Editing a nanobody against an ArsR/SmtB family transcription factor

The starting design is a nanobody (VHH) set against a metalloregulator of the ArsR/SmtB transcription factor family from Alphaproteobacteria.

Target sequence: MRSLASRHRLMILCSLLGGELSVGELGERLGLTQSNLSRHLATLRDEGLVGTRRARTTIYYRITSERVLPILTELYKLFCAEGGVEQGPS

Starting nanobody: QVQLQESGGGLVQAGGSLRLSCAASGSTSGIFLNGWYRQAPGKQRELVAVIYNYLTSYADSVKGRFTISRDNAKNTVYLQMDSLRPEDTAVYYCNALLNPYGAGEYWGQGTQVTVSS

This is the structural model for those sequences.
């Protein structure tokens, strides 16, 4: 999936793991400009990896593609989880 | 804080079926993603199936034969394995990812699945 070739788009997906977020919330979490964020969200949306929900004047994004699920586990280990350390079977 | 206990493994003939269960106990409300992995002798552990909310994904080698599901009331994740082949022989592990902002990854102890020809 070419949408996942961008570190910013991977970080957006990581931010969405726990649930949906608005564009404002994503911008705050990632430190991205509105125009840069909007471009990345459009790419993710056009490829069907994220979907939107409107609540009044706010647009929320969420992960909607089954194709990205295997990558989410690796993203979690590398970028999202504190420590990123697998607990062993001991 | 989360304990995972797998069950349902065993010996089965090729073409047969097994259903694995992964029961979670402890502080389970933070679980947002569950997976099944397998590891055959001498091979790397590989992802078999993932469930996130109602979305599921499968390794190509098991698509159409395996089904992951989750019963939230029982805090249990299942792997229905149909049309089993000898190459499905492995130790199967479940995992759970908690709270994407702070909690880590938890694993079960594994259950052996052996598919005889």
């Amino acid at each position: 999936m070419r949408s996942l070739a961008s570190r910013h788009r991977l970080m957006i997906l990581c931010s969405l793991l726990g649930g949906e977020l608005s564009v404002g919330e994503l911008g705050e979490r990632l430190g991205l400009t509105q125009s840069n964020l909007s471009r990345h969200l459009a790419t993710l949306r056009d490829e069907g990896l994220v979907g939107t929900r409107r609540a009044r004047t706010t647009i929320y994004y969420r992960i909607t593609s089954e194709r990205v699920l295997p990558i989410l586990t690796e993203l979690y280990k590398l970028f999202c989880a504190e420590g990123g350390v697998e607990q062993g079977p001991s | 804080q989360v304990q995972l206990q797998e069950s349902g493994g065993g010996l089965v003939q090729a073409g047969g079926s097994l259903r694995l269960s992964c029961a979670a106990s402890g502080s389970t409300s933070g679980i947002f993603l569950n997976g099944w992995y397998r590891q055959a002798p001498g091979k790397q552990r590989e992802l078999v199936a993932v469930i996130y909310n109602y979305l599921t994904s499968y390794a190509d080698s098991v698509k159409g034969r395996f089904t992951i599901s989750r019963d939230n009331a029982k805090n249990t994740v299942y792997l229905q394995m149909d049309s089993l082949r000898p190459e499905d022989t492995a130790v199967y592990y479940c995992n759970a990812l908690l709270n994407p902002y702070g909690a880590g990854e938890y694993w079960g102890q594994g259950t052996q699945v052996t598919v005889s020809s």

All structures and binding changes here are computed predictions, not measurements. Numbering runs sequentially along each chain, without an antibody scheme, and residues belong to the nanobody unless assigned to the target.

In CDR1, Phe32 rests on target Leu17 and Tyr76, and Leu33 on target Leu72 and Thr73. Framework Leu47 and the CDR2 residues Val50, Leu55 and Ser57 cover a target helix carrying Glu66, Leu69 and Pro70, while Tyr52 hydrogen-bonds to the target backbone at Leu16 and Leu17. CDR3 gathers around target Tyr76, and its Glu105 forms a salt bridge with target Lys77. This design is the first baseline, the running best against which a trial is compared.

1. What do Gly104Leu and Glu105Val do in CDR3? They are predicted to weaken binding greatly, so the baseline stays. Gly104 offers a backbone hydrogen bond to target Tyr76, and Glu105 pairs with target Lys77. Valine cannot form that salt bridge, and leucine restricts the backbone more than glycine does. Either could matter, but the variant cannot be placed reliably on the target.

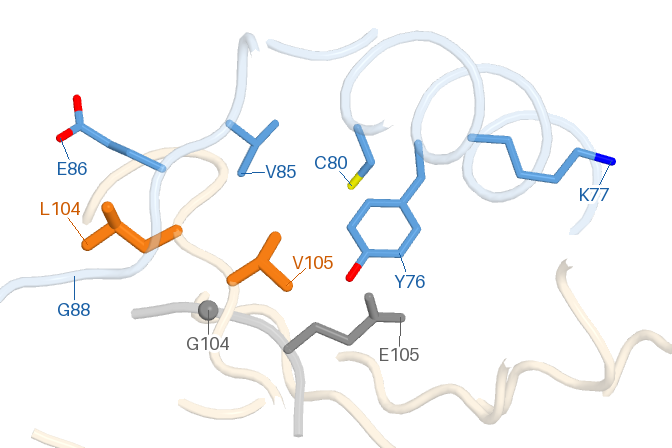
Gly104Leu and Glu105Val are shown near target Tyr76 and Lys77, with old side chains gray, new ones orange and target residues blue. Dashes in these pictures mark polar contacts in a single prediction; the description keeps to bonds found in a majority of the models.

2. How does the design fare with Tyr52Asp in CDR2 and Ala103Tyr in CDR3? It is predicted to bind worse, and neither edit is kept. Tyr52 lies against target Leu17, Ile63 and Leu69, whereas Asp52 only grazes the leucines and loses the hydrogen bonds to the target backbone. A short, charged side chain probably suits this hydrophobic patch poorly. The nanobody also shifts, and position 103 trades its backbone hydrogen bond with target Tyr76 for contact with target Glu82.

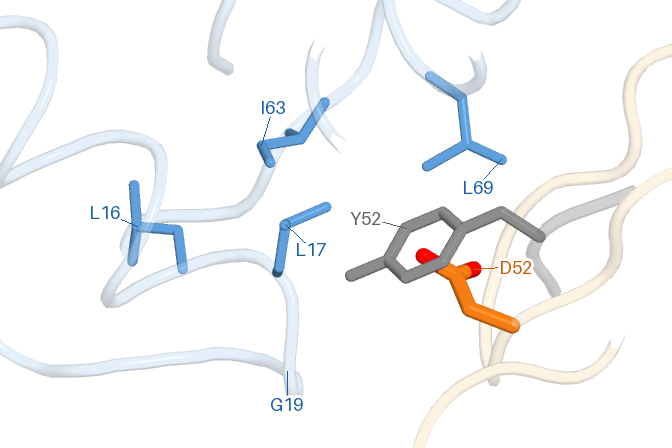
Tyr52Asp is shown with target Leu16, Leu17, Ile63 and Leu69.

3. What follows from Val50Trp in CDR2 with Glu105Arg in CDR3? The pair is predicted to be severely damaging and is dropped. No dependable pose emerges, leaving only the old contacts as clues. Tryptophan may be too large where Val50 meets target Leu69, and arginine would bring a like charge toward target Lys77 in place of a salt bridge.

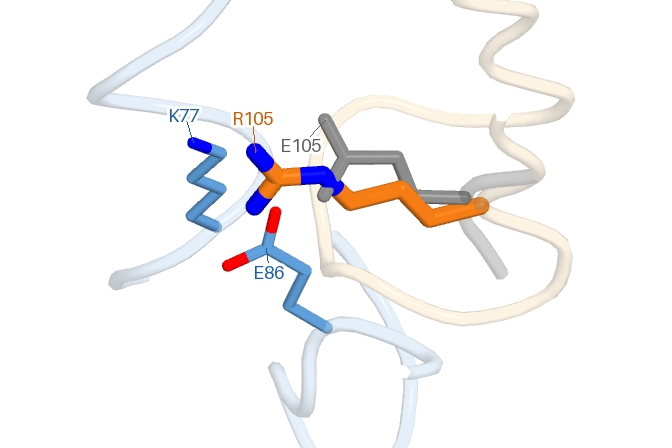
Glu105Arg is overlaid on the earlier pose beside target Lys77 and Glu86.

4. What is the effect of Ser57Tyr in CDR2 and Pro100Leu in CDR3? Together they are predicted to strengthen binding, and both enter the baseline. Tyr57 keeps serine's contacts with target Leu69 and Pro70, plausibly covering them more fully with its ring. Position 100 moves from target Leu17 to target Tyr76, while Leu55 gains target Ile63 and leaves target Glu66 and Leu69. Neither edit can be credited alone.

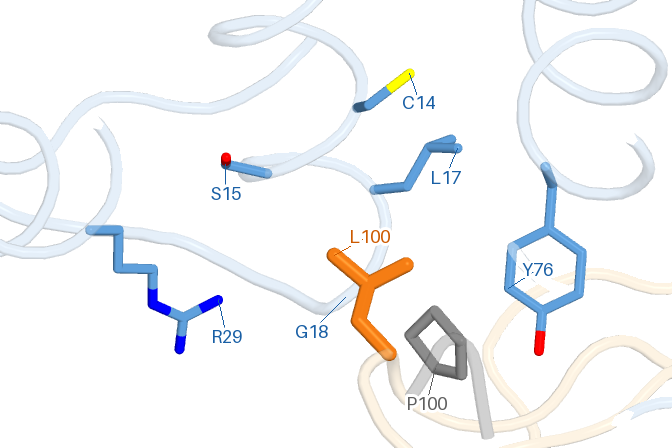
Pro100Leu is shown with target Leu17, Arg29 and Tyr76.

5. How do Leu97Tyr and Asn99Met, both in CDR3, compare with this baseline? They are predicted to be tolerated, with binding about the same, and are not adopted. Tyr97 extends beyond target Tyr76 to target Thr73 and Lys77, and Met99 settles against that Tyr76, which asparagine only brushes. Added contact evidently need not improve the prediction.

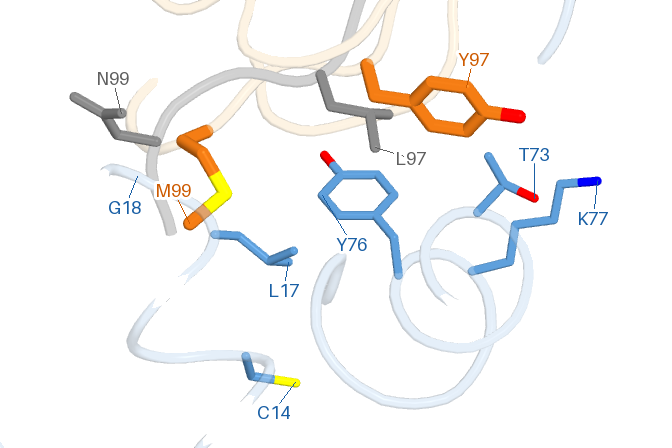
Leu97Tyr and Asn99Met appear beside target Thr73, Tyr76 and Lys77.

6. What happens when CDR1 takes Phe32Ile and Leu33Trp? The variant is predicted to bind worse, so the baseline holds. Ile32 retains target Leu17 but loses target Tyr76. Trp33 keeps leucine's contact with target Thr73 and adds target Leu17 and Leu69. Its bulk, or isoleucine's branching near the backbone, may fit awkwardly, though the contacts do not settle the cause.

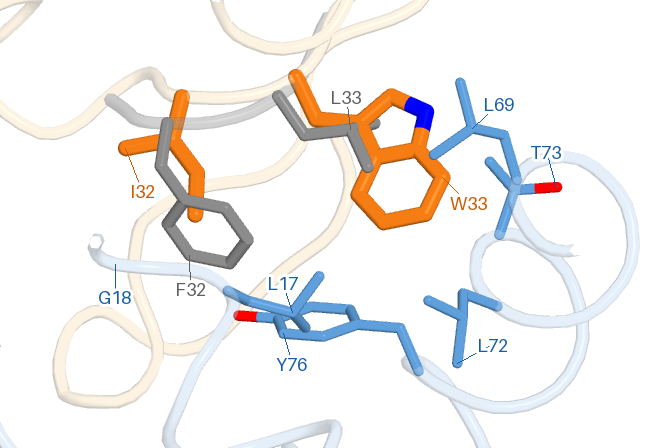
Phe32Ile and Leu33Trp are drawn with target Leu17, Leu69, Thr73 and Tyr76.

7. What do the CDR3 edits Leu100Tyr, Gly104Arg and Tyr106Val change? Predicted binding is essentially unchanged, and the baseline stays. Target Tyr76 loses both its packing with Leu100 and its hydrogen bond with the Gly104 backbone, and none of the new residues touches the target consistently. This suggests those contacts are dispensable, and that losing glycine may not by itself explain trial 1.

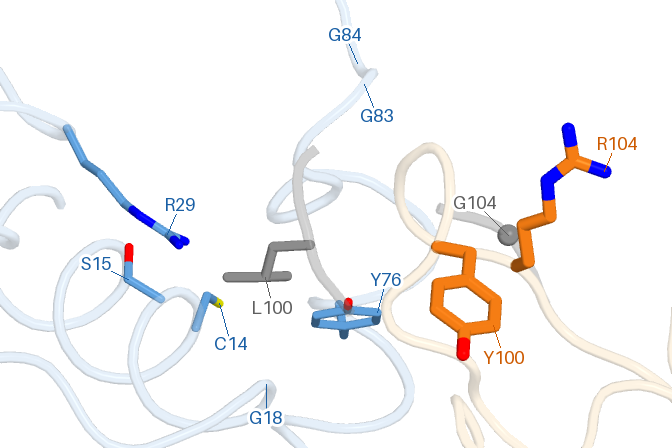
Leu100Tyr and Gly104Arg are shown with target Ser15, Arg29 and Tyr76.

8. Where do Phe32Leu in CDR1 and Leu98Ala in CDR3 leave the design? They are predicted to be advantageous and are carried forward. Leu32 stays on target Leu17 while giving up target Tyr76, and Ala98 preserves the backbone hydrogen bond to that tyrosine, which needs no large side chain. Smaller residues may ease the fit, but no new contact explains the gain.

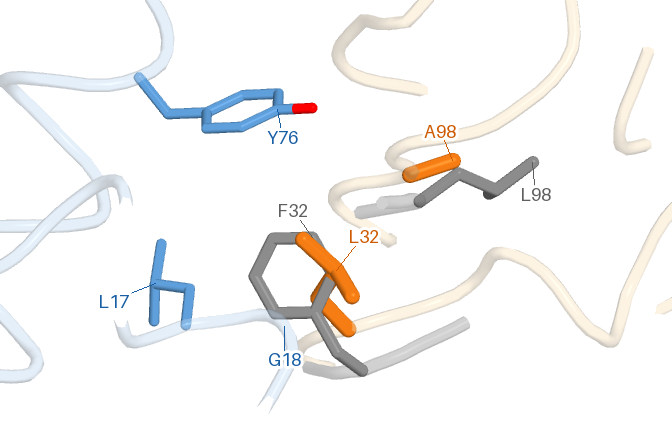
Phe32Leu and Leu98Ala appear with target Leu17, Gly18 and Tyr76.

9. What comes of Leu55Trp in CDR2 with Leu97Ile in CDR3? The design is predicted to bind far worse and is set aside, its pose unresolved. In the baseline, Leu55 lies along target Ile63 through Glu66, where a loop enters a helix, and Leu97 sits on target Thr73 and Tyr76. Both replacements are hydrophobic, so size or shape is the likelier problem.

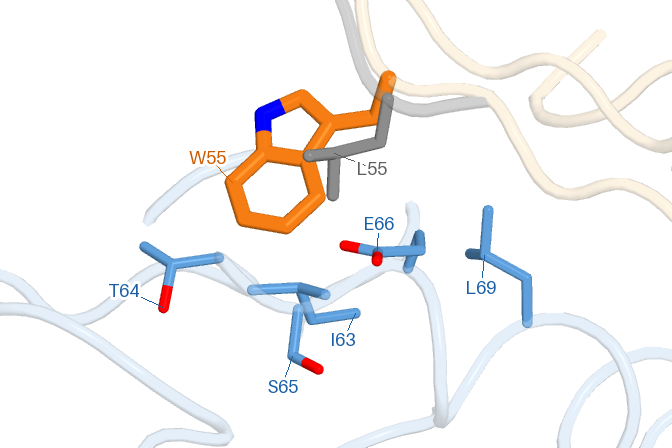
Leu55Trp is overlaid on the earlier pose near target Ile63 through Glu66.

10. How does the interface respond to Leu32Met in CDR1 plus Tyr54Lys and Leu55His in CDR2? These edits are predicted to weaken binding sharply, and none is kept. Tyr54 only skims target Arg62, Ile63 and Thr64, whereas both leucines are packed against the target. Flexible methionine and polar histidine may replace that packing poorly, although without a trustworthy pose this remains a guess.

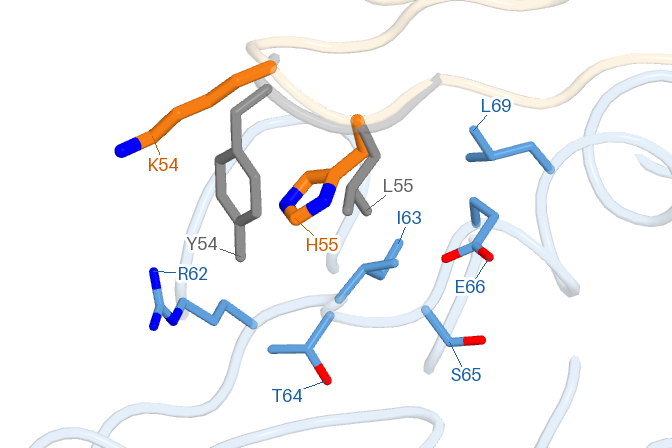
Tyr54Lys and Leu55His are overlaid on the earlier pose beside target Arg62 through Glu66.

11. What about Leu55Asn in CDR2 with Ala103Leu in CDR3? The combination is predicted to be damaging, and the baseline stands. The nanobody sits differently, with Asn55 against target Leu69 and Leu103 reaching target Arg7, Met11 and Phe79, where Ala103 made only glancing contacts elsewhere. The new packing apparently fails to make up for Leu55's lost hold on target Ile63 through Glu66.

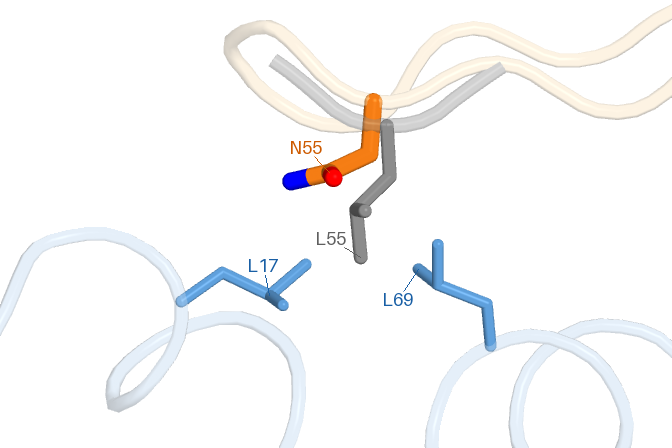
Leu55Asn is shown near target Leu17 and Leu69, with the old binder laid onto the new pose.

12. What results from Tyr52Trp and Asn53Arg in CDR2 with Asn99Arg in CDR3? The variant is predicted to bind better and becomes the baseline. Trp52 still covers target Leu17, Ile63 and Leu69, keeping the hydrogen bond to the target backbone at Leu17 but not Leu16. Arg53 bonds to the backbone of target Gly18, where the shorter asparagine had no lasting contact, while Arg99 remains peripheral. As the pose shifts, Tyr54 bonds to the backbone of target Ile63 and Glu105 regains its salt bridge with target Lys77. The benefit may be spread across these changes.

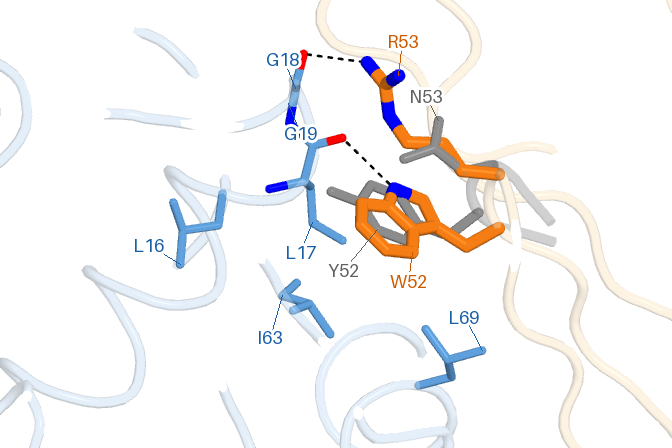
Tyr52Trp and Asn53Arg are drawn with target Leu17, Gly18, Ile63 and Leu69.

13. How do Leu32Tyr, Leu55Ile and Gly102Pro, one in each CDR, play out? They are predicted to weaken binding greatly and are discarded. The variant has no reliable placement. Tyrosine may crowd Leu32's site on target Leu17 and Tyr76, isoleucine may fit the loop around target Thr64 differently, and proline may constrain CDR3 near target Ala81.

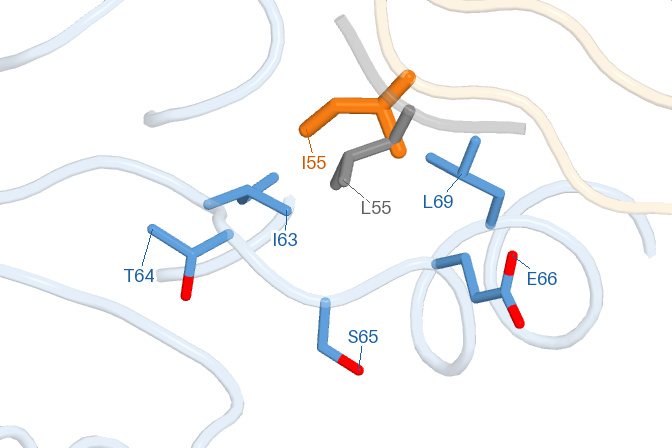
Leu55Ile is shown with target Ile63 through Glu66 and Leu69.

14. What if Leu32Tyr is paired with Arg53Thr in CDR2? This design is predicted to bind much worse, leaving the baseline in place. Tyr32 loses steady contact with the target, and Thr53 bonds to the target backbone at Leu17 instead of Gly18. In the shifted pose, Trp52 trades its hydrogen bond to target Leu17 for one to target Thr73, and Val50 leaves target Leu69. The edits seem to unseat their neighbors.

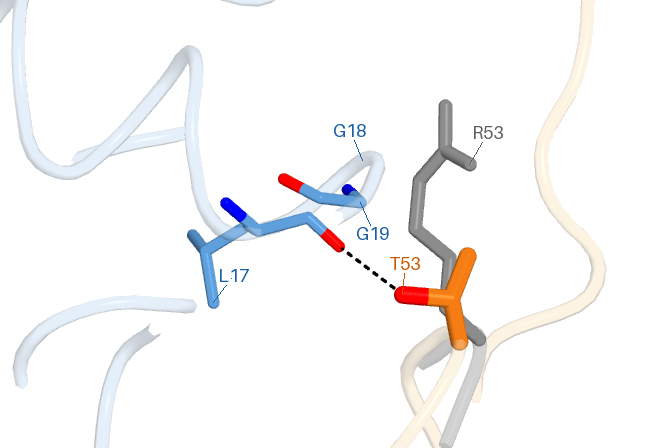
Arg53Thr appears by target Leu17, Gly18 and Gly19, with the old binder laid onto the new pose.

15. What do Leu55Pro in CDR2 and Gly102Ala in CDR3 bring? They are predicted to be highly damaging and are not retained. No credible pose is found. Gly102 hardly reaches target Ala81, so suspicion falls more on proline, which shortens the side chain facing target Ile63 through Glu66 and restricts the backbone. The edits are not tested separately, however.

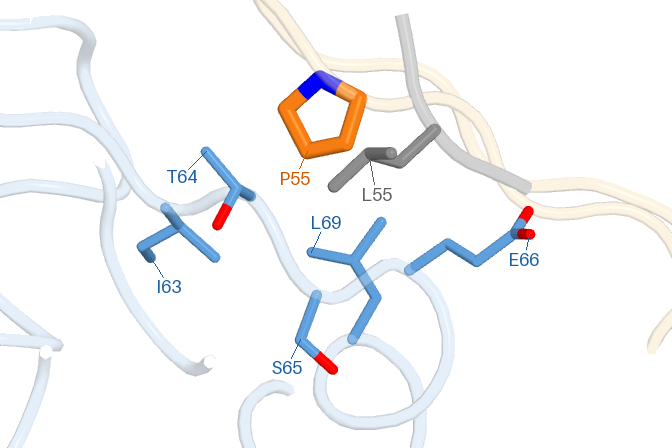
Leu55Pro is drawn beside target Ile63 through Glu66 and Leu69.

16. How does Leu32Phe in CDR1 combine with Arg53Tyr in CDR2? The pair is predicted to weaken binding substantially, so the baseline remains. With the pose shifted, Phe32 merely brushes target Tyr76, and neither it nor Leu33 packs against target Leu17. Tyr53 touches target Gly18 without arginine's hydrogen bond. Both the lost packing and the lost bond plausibly contribute.

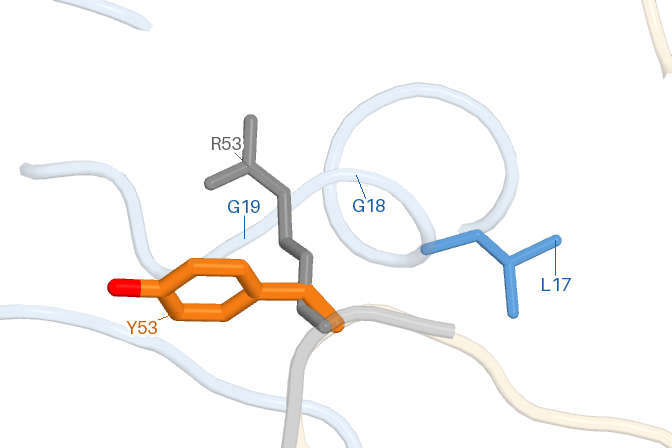
Arg53Tyr is shown by target Leu17, Gly18 and Gly19, with the old binder laid onto the new pose.

17. What happens with Tyr54Ile in CDR2 and Arg99Pro and Gly104Asn in CDR3? The design is predicted to bind far worse and is not kept. Ile54 loses the hydrogen bond to the backbone of target Ile63, while Pro99 packs against target Tyr76 and the Asn104 backbone bonds to it. The lost bond or a stiffer CDR3 may outweigh these closer contacts.

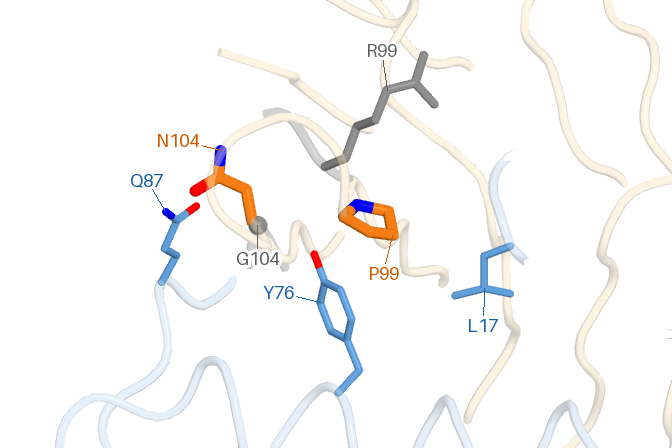
Arg99Pro and Gly104Asn appear with target Leu17, Tyr76 and Gln87, with the old binder laid onto the new pose.

The best design overall comes from trial 12 and carries Phe32Leu, Tyr52Trp, Asn53Arg, Ser57Tyr, Leu98Ala, Asn99Arg and Pro100Leu. It is predicted to bind far better than the start, with moderate confidence in its modelled interface.

Final nanobody: QVQLQESGGGLVQAGGSLRLSCAASGSTSGILLNGWYRQAPGKQRELVAVIWRYLTYYADSVKGRFTISRDNAKNTVYLQMDSLRPEDTAVYYCNALARLYGAGEYWGQGTQVTVSS

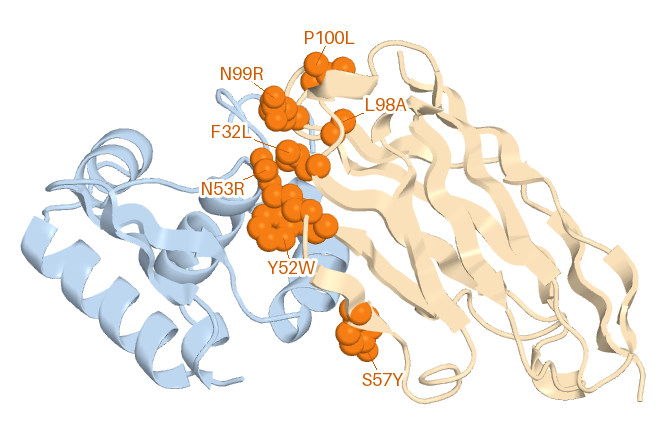
The final complex shows the target in pale blue and the nanobody in pale orange, with side chains that differ from the start as orange spheres.

Against this target, the predictions favor hydrophobic packing edged by hydrogen bonds to the target backbone. CDR2 carries much of it: an aromatic residue at 52 over target Leu17, Ile63 and Leu69, compact Val50 on target Leu69, and Tyr57 on target Leu69 and Pro70. Long, hydrogen-bonding Arg53 and Tyr54 meet target Gly18 and Ile63, and Leu55 follows target Ile63 through Glu66. Leucines at 32, 33 and 97 together cover target Leu17, Thr73 and Tyr76, small Ala98 supplies a backbone bond to that tyrosine, and acidic Glu105 complements target Lys77.

The predictions disfavor designs that replace Leu55 or Glu105, put aspartate at 52 or tryptophan at 33 or 50, or give Leu32 an aromatic replacement. Since every trial combines edits, these preferences are inferences, but they suggest that a close fit at these positions matters more than added bulk or extra CDR3 contact.